The target is a STAS/SEC14 domain-containing protein from Chloroflexota.

Target sequence: MPVTLELIENGRVLSVTFIDPWAMSDALSLFPELERIYNAAERPIHALIDARQSKLPSSGALRARESPAFKHPMSGHMAVVGAASVVRAVAETVFRLARFQRVTFFDTYEEGLAFLRTLLAQEAEASADSQATMNS

Starting nanobody, numbered sequentially along the chain: QVQLQESGGGLVQAGGSLRLSCAASGSISRNYVITWYRQAPGKQREWVATMARPDKKHYASSVEGRFTLSRDNAKNTVYLQMNSLKPEDTAVYYCNLIRRWDMYWGQGTQVTVSS

Here is the predicted structure of the unmutated complex.
Amino acid sequence: MPVTLELIENGRVLSVTFIDPWAMSDALSLFPELERIYNAAERPIHALIDARQSKLPSSGALRARESPAFKHPMSGHMAVVGAASVVRAVAETVFRLARFQRVTFFDTYEEGLAFLRTLLAQEAEASADSQATMNS
Amino acid sequence: QVQLQESGGGLVQAGGSLRLSCAASGSISRNYVITWYRQAPGKQREWVATMARPDKKHYASSVEGRFTLSRDNAKNTVYLQMNSLKPEDTAVYYCNLIRRWDMYWGQGTQVTVSS
């Protein structure tokens, strides 16, 4: 499978891995599953886009702008890791057309995952603080 | 509801140091993530560093060992200490505050490193 989806971090991060060769139809085929995952979410679900093995731009990339990862209210922050220059340039065009600004590009997988884990840790502390305030 | 203001940029020679500040005002809880980004003319925006708490800091490999994050909670200010500056560090530096869904951006501060 050239484009795969996995939930990691106890269901709080959507990990999507792109491995050349892949076609836009492979990515689009994930949209129904993305929609189901987001619809069931009670808190934002972040995305980790693993582009380390994706060096070829895909024809029809603008069709990705309809992704639930950009449009759904439960979509959180997106970390894109290891994107080649040409792939990043195409992705940034898609993000701009989708009006999606919650994205950061990282050189390594470890940097991207650590960034998302930092967001998750902050969210957990905020929830714990709210619970403690209400227990008085 | 949160406003961010960067300061501390300027012109410095290679090998020099600058300290950037990101001052937050408005309704702030203590639970937020501060991220620094930078963007040079004609280039894509680049992640620089992220801090949630003093013990939860991460740096881009291009700046690790040279840049240090710190915060002063009494002033609601986060600092980016930049040492051993290189011409490649020339950019507008932006701070960004993330709190759940909300993202807040400062206006940016210019850093120029001459050879």
């Amino acid at each position: 499978m050239p484009v795969t989806l996995e939930l990691i971090e106890n269901g709080r991060v959507l990990s999507v891995t792109f491995i050349d060769p892949w076609a836009m139809s492979d990515a689009l085929s994930l949209f129904p599953e993305l929609e189901r995952i987001y619809n069931a979410a009670e808190r934002p679900i972040h995305a980790l886009i693993d582009a380390r093995q994706s060096k070829l731009p895909s024809s029809g990339a603008l069709r990705a702008r309809e992704s639930p990862a950009f449009k759904h209210p439960m979509s959180g922050h997106m970390a894109v890791v290891g994107a080649a220059s040409v792939v990043r340039a195409v992705a940034e065009t898609v993000f701009r057309l989708a009006r999606f600004q919650r994205v950061t590009f990282f050189d390594t997988y470890e940097e991207g995952l650590a960034f998302l884990r930092t967001l998750l840790a902050q969210e957990a502390e905020a929830s714990a603080d709210s619970q403690a305030t209400m227990n008085s | 509801q949160v406003q961010l203001q960067e300061s501390g940029g300027g012109l410095v020679q290679a090998g020099g140091s600058l300290r950037l500040s990101c001052a937050a005002s408005g309704s702030i809880s203590r639970n937020y993530v501060i991220t620094w980004y930078r963007q040079a003319p004609g280039k894509q925006r680049e992640w620089v560093a992220t801090m949630a708490r003093p013990d939860k800091k991460h740096y881009a490999s291009s700046v690790e060992g040279r840049f240090t994050l710190s915060r002063d909670n009494a002033k609601n200010t986060v600092y980016l200490q930049m040492n051993s500056l290189k011409p490649e560090d020339t950019a507008v530096y932006y701070c960004n505050l993330i709190r759940r869904w909300d993202m807040y951006w400062g206006q940016g501060t210019q850093v120029t490193v001459s050879s």

All structures and outcomes here are computed predictions, and none has been measured in the laboratory.

The first mutant carries M103W in CDR3, where the methionine lies against target H77 and R102. The modelled interaction gets weaker, and the starting design remains the parent sequence. Tryptophan keeps the contact with R102 but loses H77, which suggests that a flexible side chain reaches both more easily than a rigid ring.

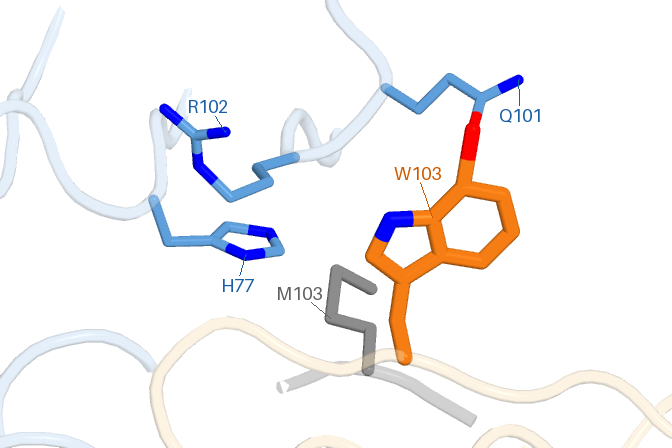
M103W beside target H77, Q101 and R102, with the old side chain in gray, the new one in orange and target residues in blue. Dashes in these pictures mark polar contacts in a single prediction; a bond that most other predictions lack is treated as absent in the text.

R53K exchanges a CDR2 arginine that forms a salt bridge with target E125. The substitution is predicted to be tolerated, without a gain, and is not kept. Lysine makes the same salt bridge, so either positive side chain appears to serve.

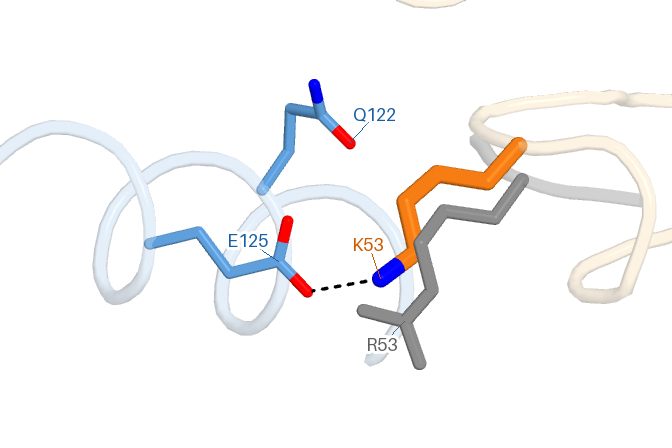
R53K with target Q122 and E125.

In CDR1, N31Y replaces an asparagine that touches target A126 and hydrogen-bonds to D129. Predicted affinity is higher, and this mutant becomes the parent sequence. The tyrosine has no consistent target contact in this model, so the contacts do not explain the gain.

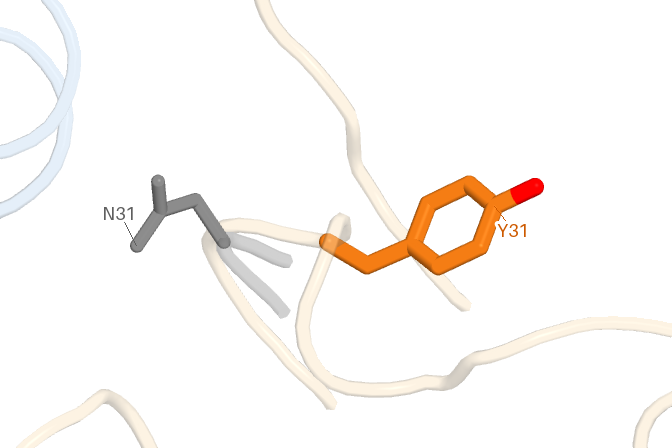
N31Y, with the old binder superimposed on the new pose and no target residue near enough to be drawn.

Y32D in CDR1 is paired with P54G in CDR2. The tyrosine only grazes target Q122, as the proline does E125. The result is a predicted loss, and neither substitution is kept. The backbone of binder D32 hydrogen-bonds to Q122 and binder Y31 now meets E125, while G54 has no persistent contact. An added negative charge near an acidic stretch of helix, or a more flexible CDR2, could be responsible, but the two effects cannot be separated.

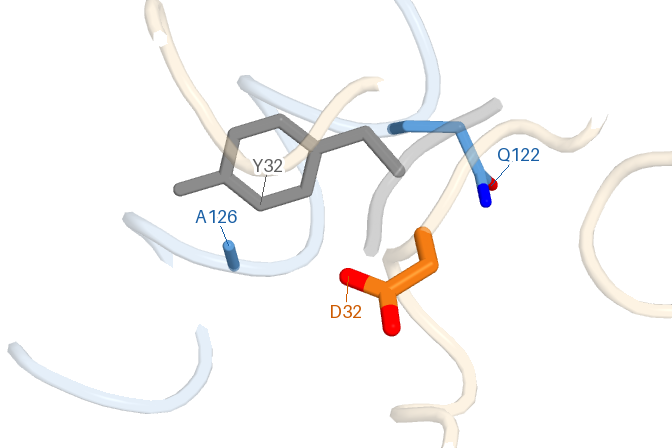
Y32D with target Q122 and A126.

I98N alters a CDR3 isoleucine that rests on F115 and L119 of a target helix. It is predicted to be severely damaging, and I98 stays. Asparagine makes only glancing contact with target H77 and L119. A polar amide is probably a poor replacement for hydrocarbon on this hydrophobic patch.

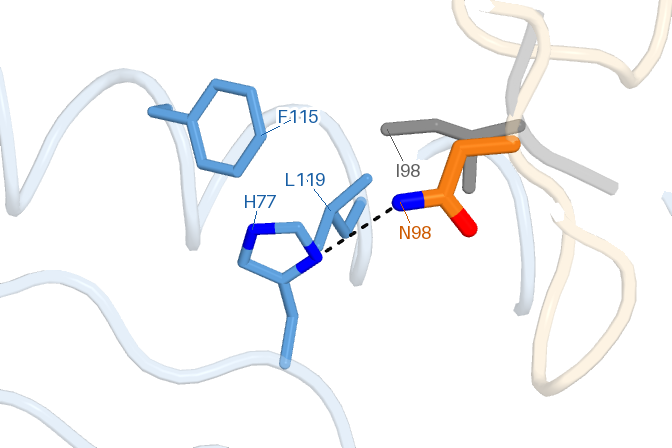
I98N with target H77, F115 and L119.

The CDR1 substitution V33F replaces a valine that also contacts target L119. The modelled interaction gets much weaker, leaving the parent sequence unchanged. Phenylalanine reaches target F115, T118, L119 and Q122, so touching more of the helix does not ensure a better fit. The ring may be too bulky to let the surrounding interface settle.

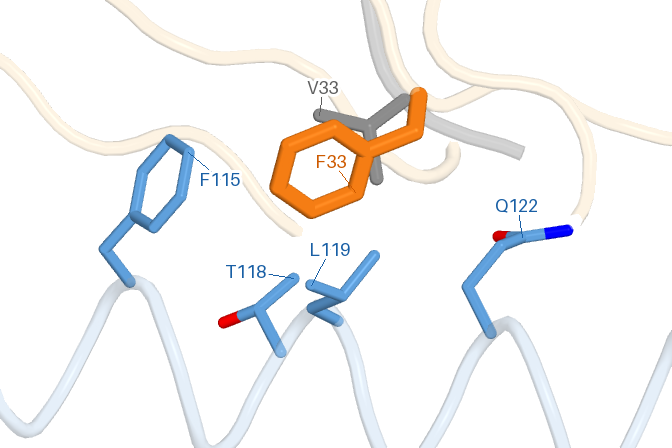
V33F with target F115, T118, L119 and Q122.

The next mutant combines Y32F and I98D, changing the tyrosine that brushes target Q122 and the isoleucine that covers target F115 and L119. The predicted loss is large, and the pair is discarded. The binder cannot be placed reliably, so no new contacts can be described. Burying a charge at position 98 is a plausible cause, in line with I98N, although Y32F may contribute.

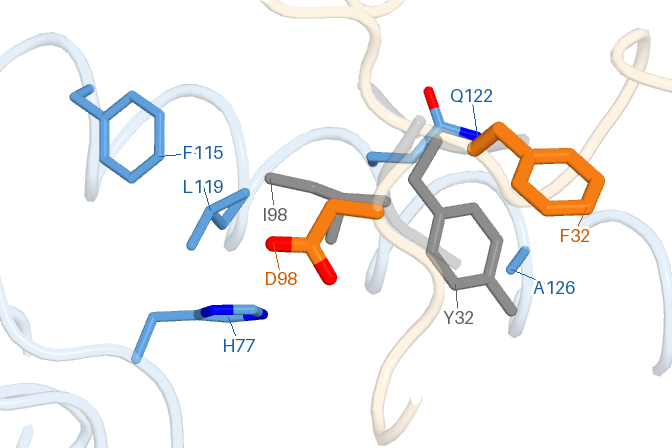
I98D and Y32F with target H77, F115, L119, Q122 and A126.

V33I adds one carbon to the valine that lies against target L119. It is predicted to destabilize the complex greatly, and V33 is retained. Isoleucine contacts target T118, L119 and Q122, and binder Q44 gains a hydrogen bond to the backbone of target S85. These contacts do not account for the loss, but together with V33F the result suggests a tight size limit.

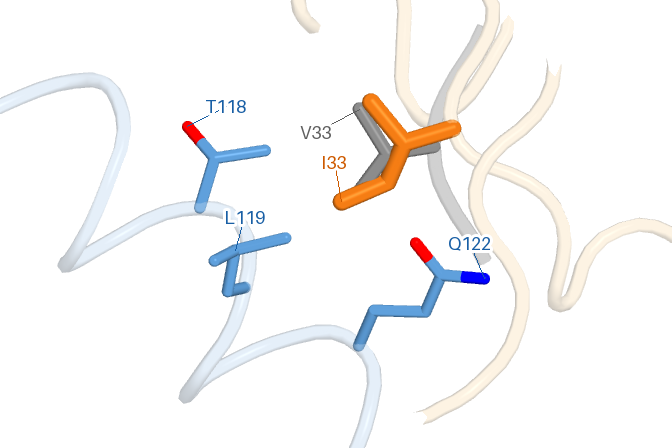
V33I with target T118, L119 and Q122.

A52G removes a CDR2 methyl group from a residue that sits against target Q122. The substitution is predicted to be advantageous and joins N31Y in the parent sequence. Glycine only skims target T118 and Q122, while binder Y31 gains contact with target E125. Less bulk or greater backbone freedom may let the loops lie more comfortably along the helix.

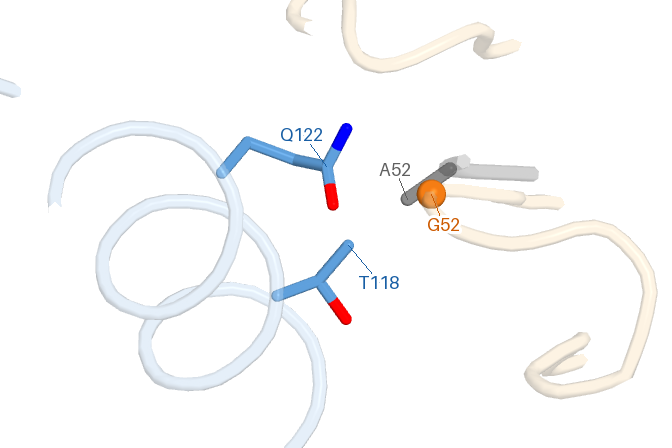
A52G with target T118 and Q122.

Y32W and T35S change two CDR1 residues that lightly touch target Q122 and F115, respectively. Predicted affinity is about the same, and the parent sequence stands. Both new residues keep those marginal contacts, which may be why the pair is tolerated. Binder I98 loses its contact with F115 and binder W101 its hydrogen bond to the backbone of target P73, with no evident net cost.

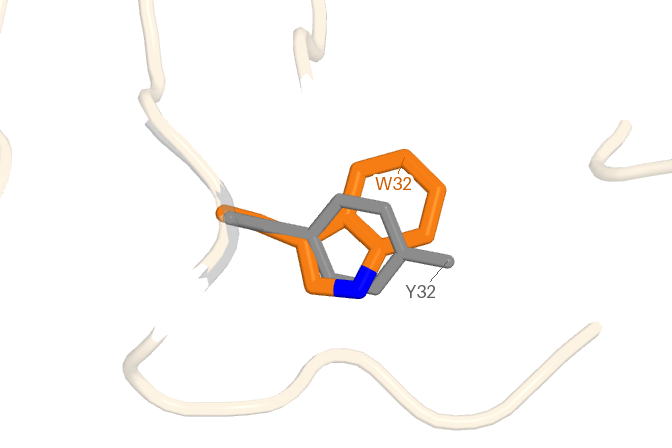
Y32W, with no target residue close enough to be drawn.

R30L is tested together with G52P. In CDR1, R30 forms salt bridges with target E125 and D129 and hydrogen-bonds through its backbone to target Q122, while binder G52 grazes target T118 and Q122. The pair is predicted to be highly damaging and is not carried forward. The model gives no dependable arrangement of the complex. Leucine cannot form salt bridges, and proline adds bulk and restricts the backbone, so either or both could be responsible.

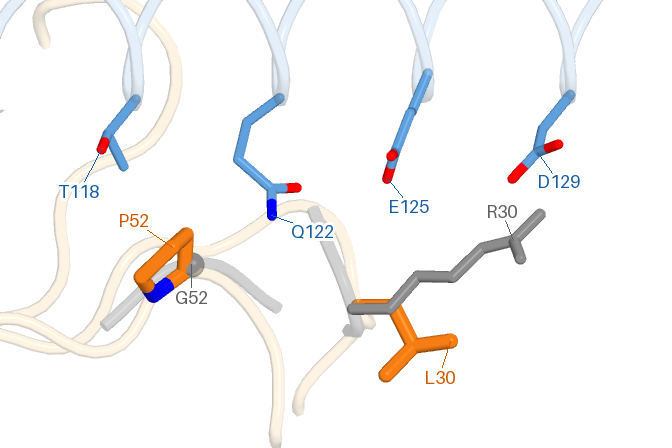
R30L and G52P with target T118, Q122, E125 and D129.

Another mutant joins K56N in CDR2 with W101L in CDR3. The lysine has no regular target contact, whereas the tryptophan lies against target P44, M74 and R102 and hydrogen-bonds to the backbone of P73 and S75. The modelled interaction gets stronger, and both substitutions enter the parent sequence. N56 lightly touches target T118 and A121, and L101 contacts target P44, G76 and R102 without the hydrogen bonds. Leucine may fit these target loops more easily, but neither substitution can be credited alone.

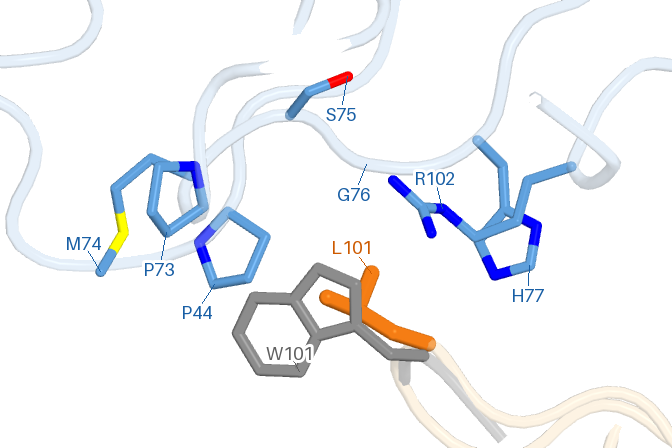
W101L with target P44, P73, M74, S75, G76, H77 and R102.

G52W puts tryptophan in place of the glycine that skims target T118 and Q122. Predicted affinity is far lower, so glycine stays. The ring spreads over target T118, A121, Q122 and E125. Binder Y31 loses contact with E125, and its backbone takes over the hydrogen bond to Q122 from binder R30. Bulk here probably displaces CDR1, consistent with the predicted gain from A52G.

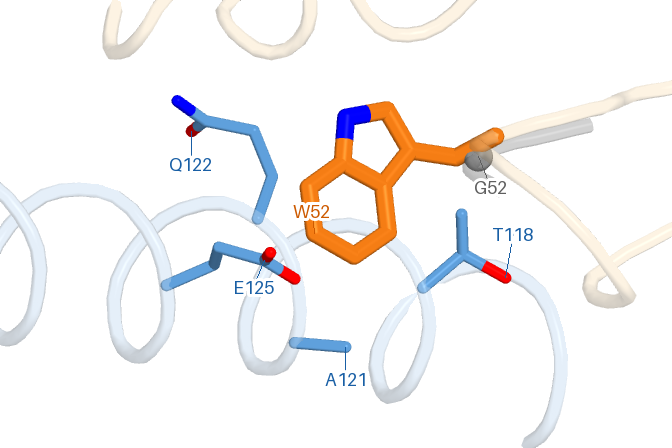
G52W with target T118, A121, Q122 and E125.

Y31L is combined with R100T in CDR3. In the current parent sequence, Y31 lies along target E125, A126 and D129 and hydrogen-bonds to D129, while the R100 backbone bonds to target H77. The pair is predicted to be neutral and is not adopted. Leucine retains E125 and A126 but loses D129, and threonine preserves the backbone bond. The tyrosine's hydrogen bond therefore seems dispensable, and the bond to H77 does not appear to require arginine.

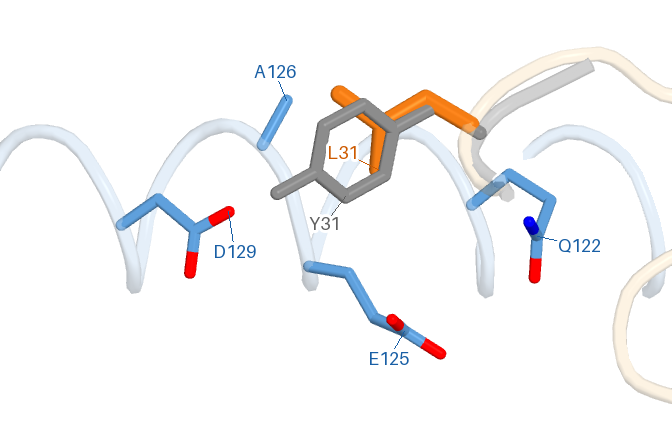
Y31L with target Q122, E125, A126 and D129.

R30S and T50Q replace the arginine that pairs with target E125 and D129 and a CDR2 threonine seated on target F115 and T118. Together they are predicted to destabilize the complex, and both are dropped. S30 keeps the backbone bond to target Q122 but forms no salt bridges. Q50 still touches F115 and hydrogen-bonds to T118 and the backbone of target A114, while binder H58 loses its own bond to T118. The missing charge pairs or the rearranged hydrogen bonds could each underlie the loss.

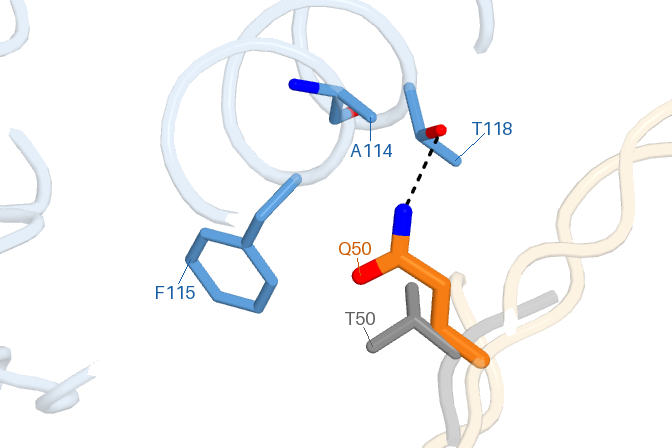
T50Q with target A114, F115 and T118.

Y31K introduces lysine where tyrosine contacts target E125, A126 and D129. The modelled interaction is essentially unchanged, and Y31 is kept. Lysine touches only A126 and forms no salt bridge with the nearby acids, which suggests that this position depends little on any specific polar contact.

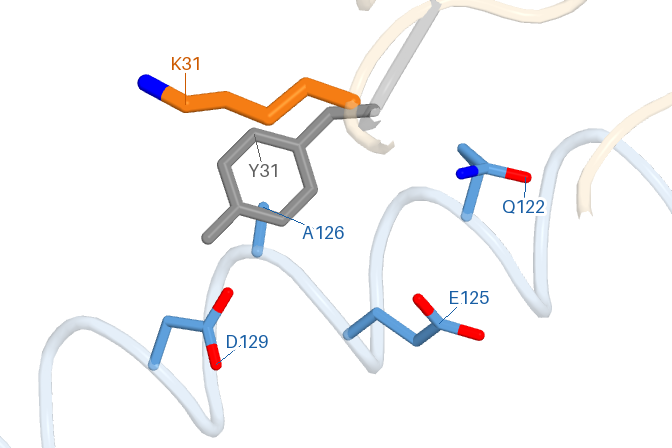
Y31K with target Q122, E125, A126 and D129.

The best design overall carries N31Y, A52G, K56N and W101L. Its predicted affinity is far higher than that of the starting nanobody, and its interface is modelled with confidence.

Final sequence: QVQLQESGGGLVQAGGSLRLSCAASGSISRYYVITWYRQAPGKQREWVATMGRPDNKHYASSVEGRFTLSRDNAKNTVYLQMNSLKPEDTAVYYCNLIRRLDMYWGQGTQVTVSS

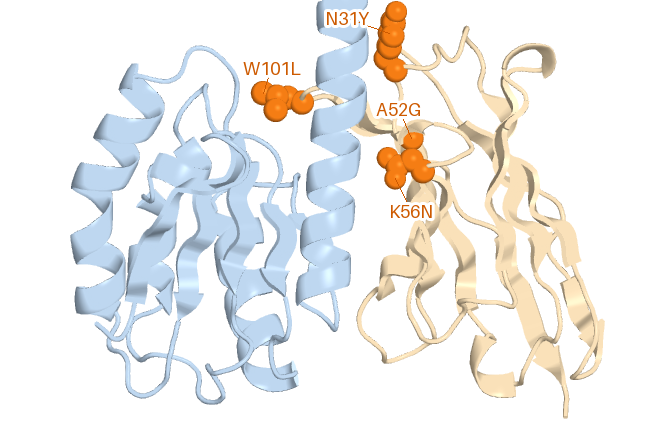
The whole final complex, with the target in pale blue, the binder in pale orange and the side chains that differ from the start as orange spheres.

The predictions favor a binder that fits closely along the target helix spanning E111 to D129. Its hydrophobic part, F115 and L119, is best served by nonpolar I98 and compact V33 on the binder, with T50 alongside and glycine at position 52. Its acidic end, E125 and D129, pairs with positive binder side chains: R30 reaches both, and arginine or lysine at 53 reaches E125. At binder position 31, tyrosine is favored over asparagine, and lysine or leucine (the latter tested only with R100T) does about as well.

Against the target loops, the predictions favor binder M103 over tryptophan, and L101 in combination with N56, while position 100 bonds through its backbone. Binder Y37, Q44, R45, W47, H58 and S61 supply further contacts, but are not varied here. The changes to avoid are polar or charged residues at 98, side chains larger than valine at 33 and bulk at 52. Removing the charge at 30 may also be costly, although that evidence comes only from double mutants.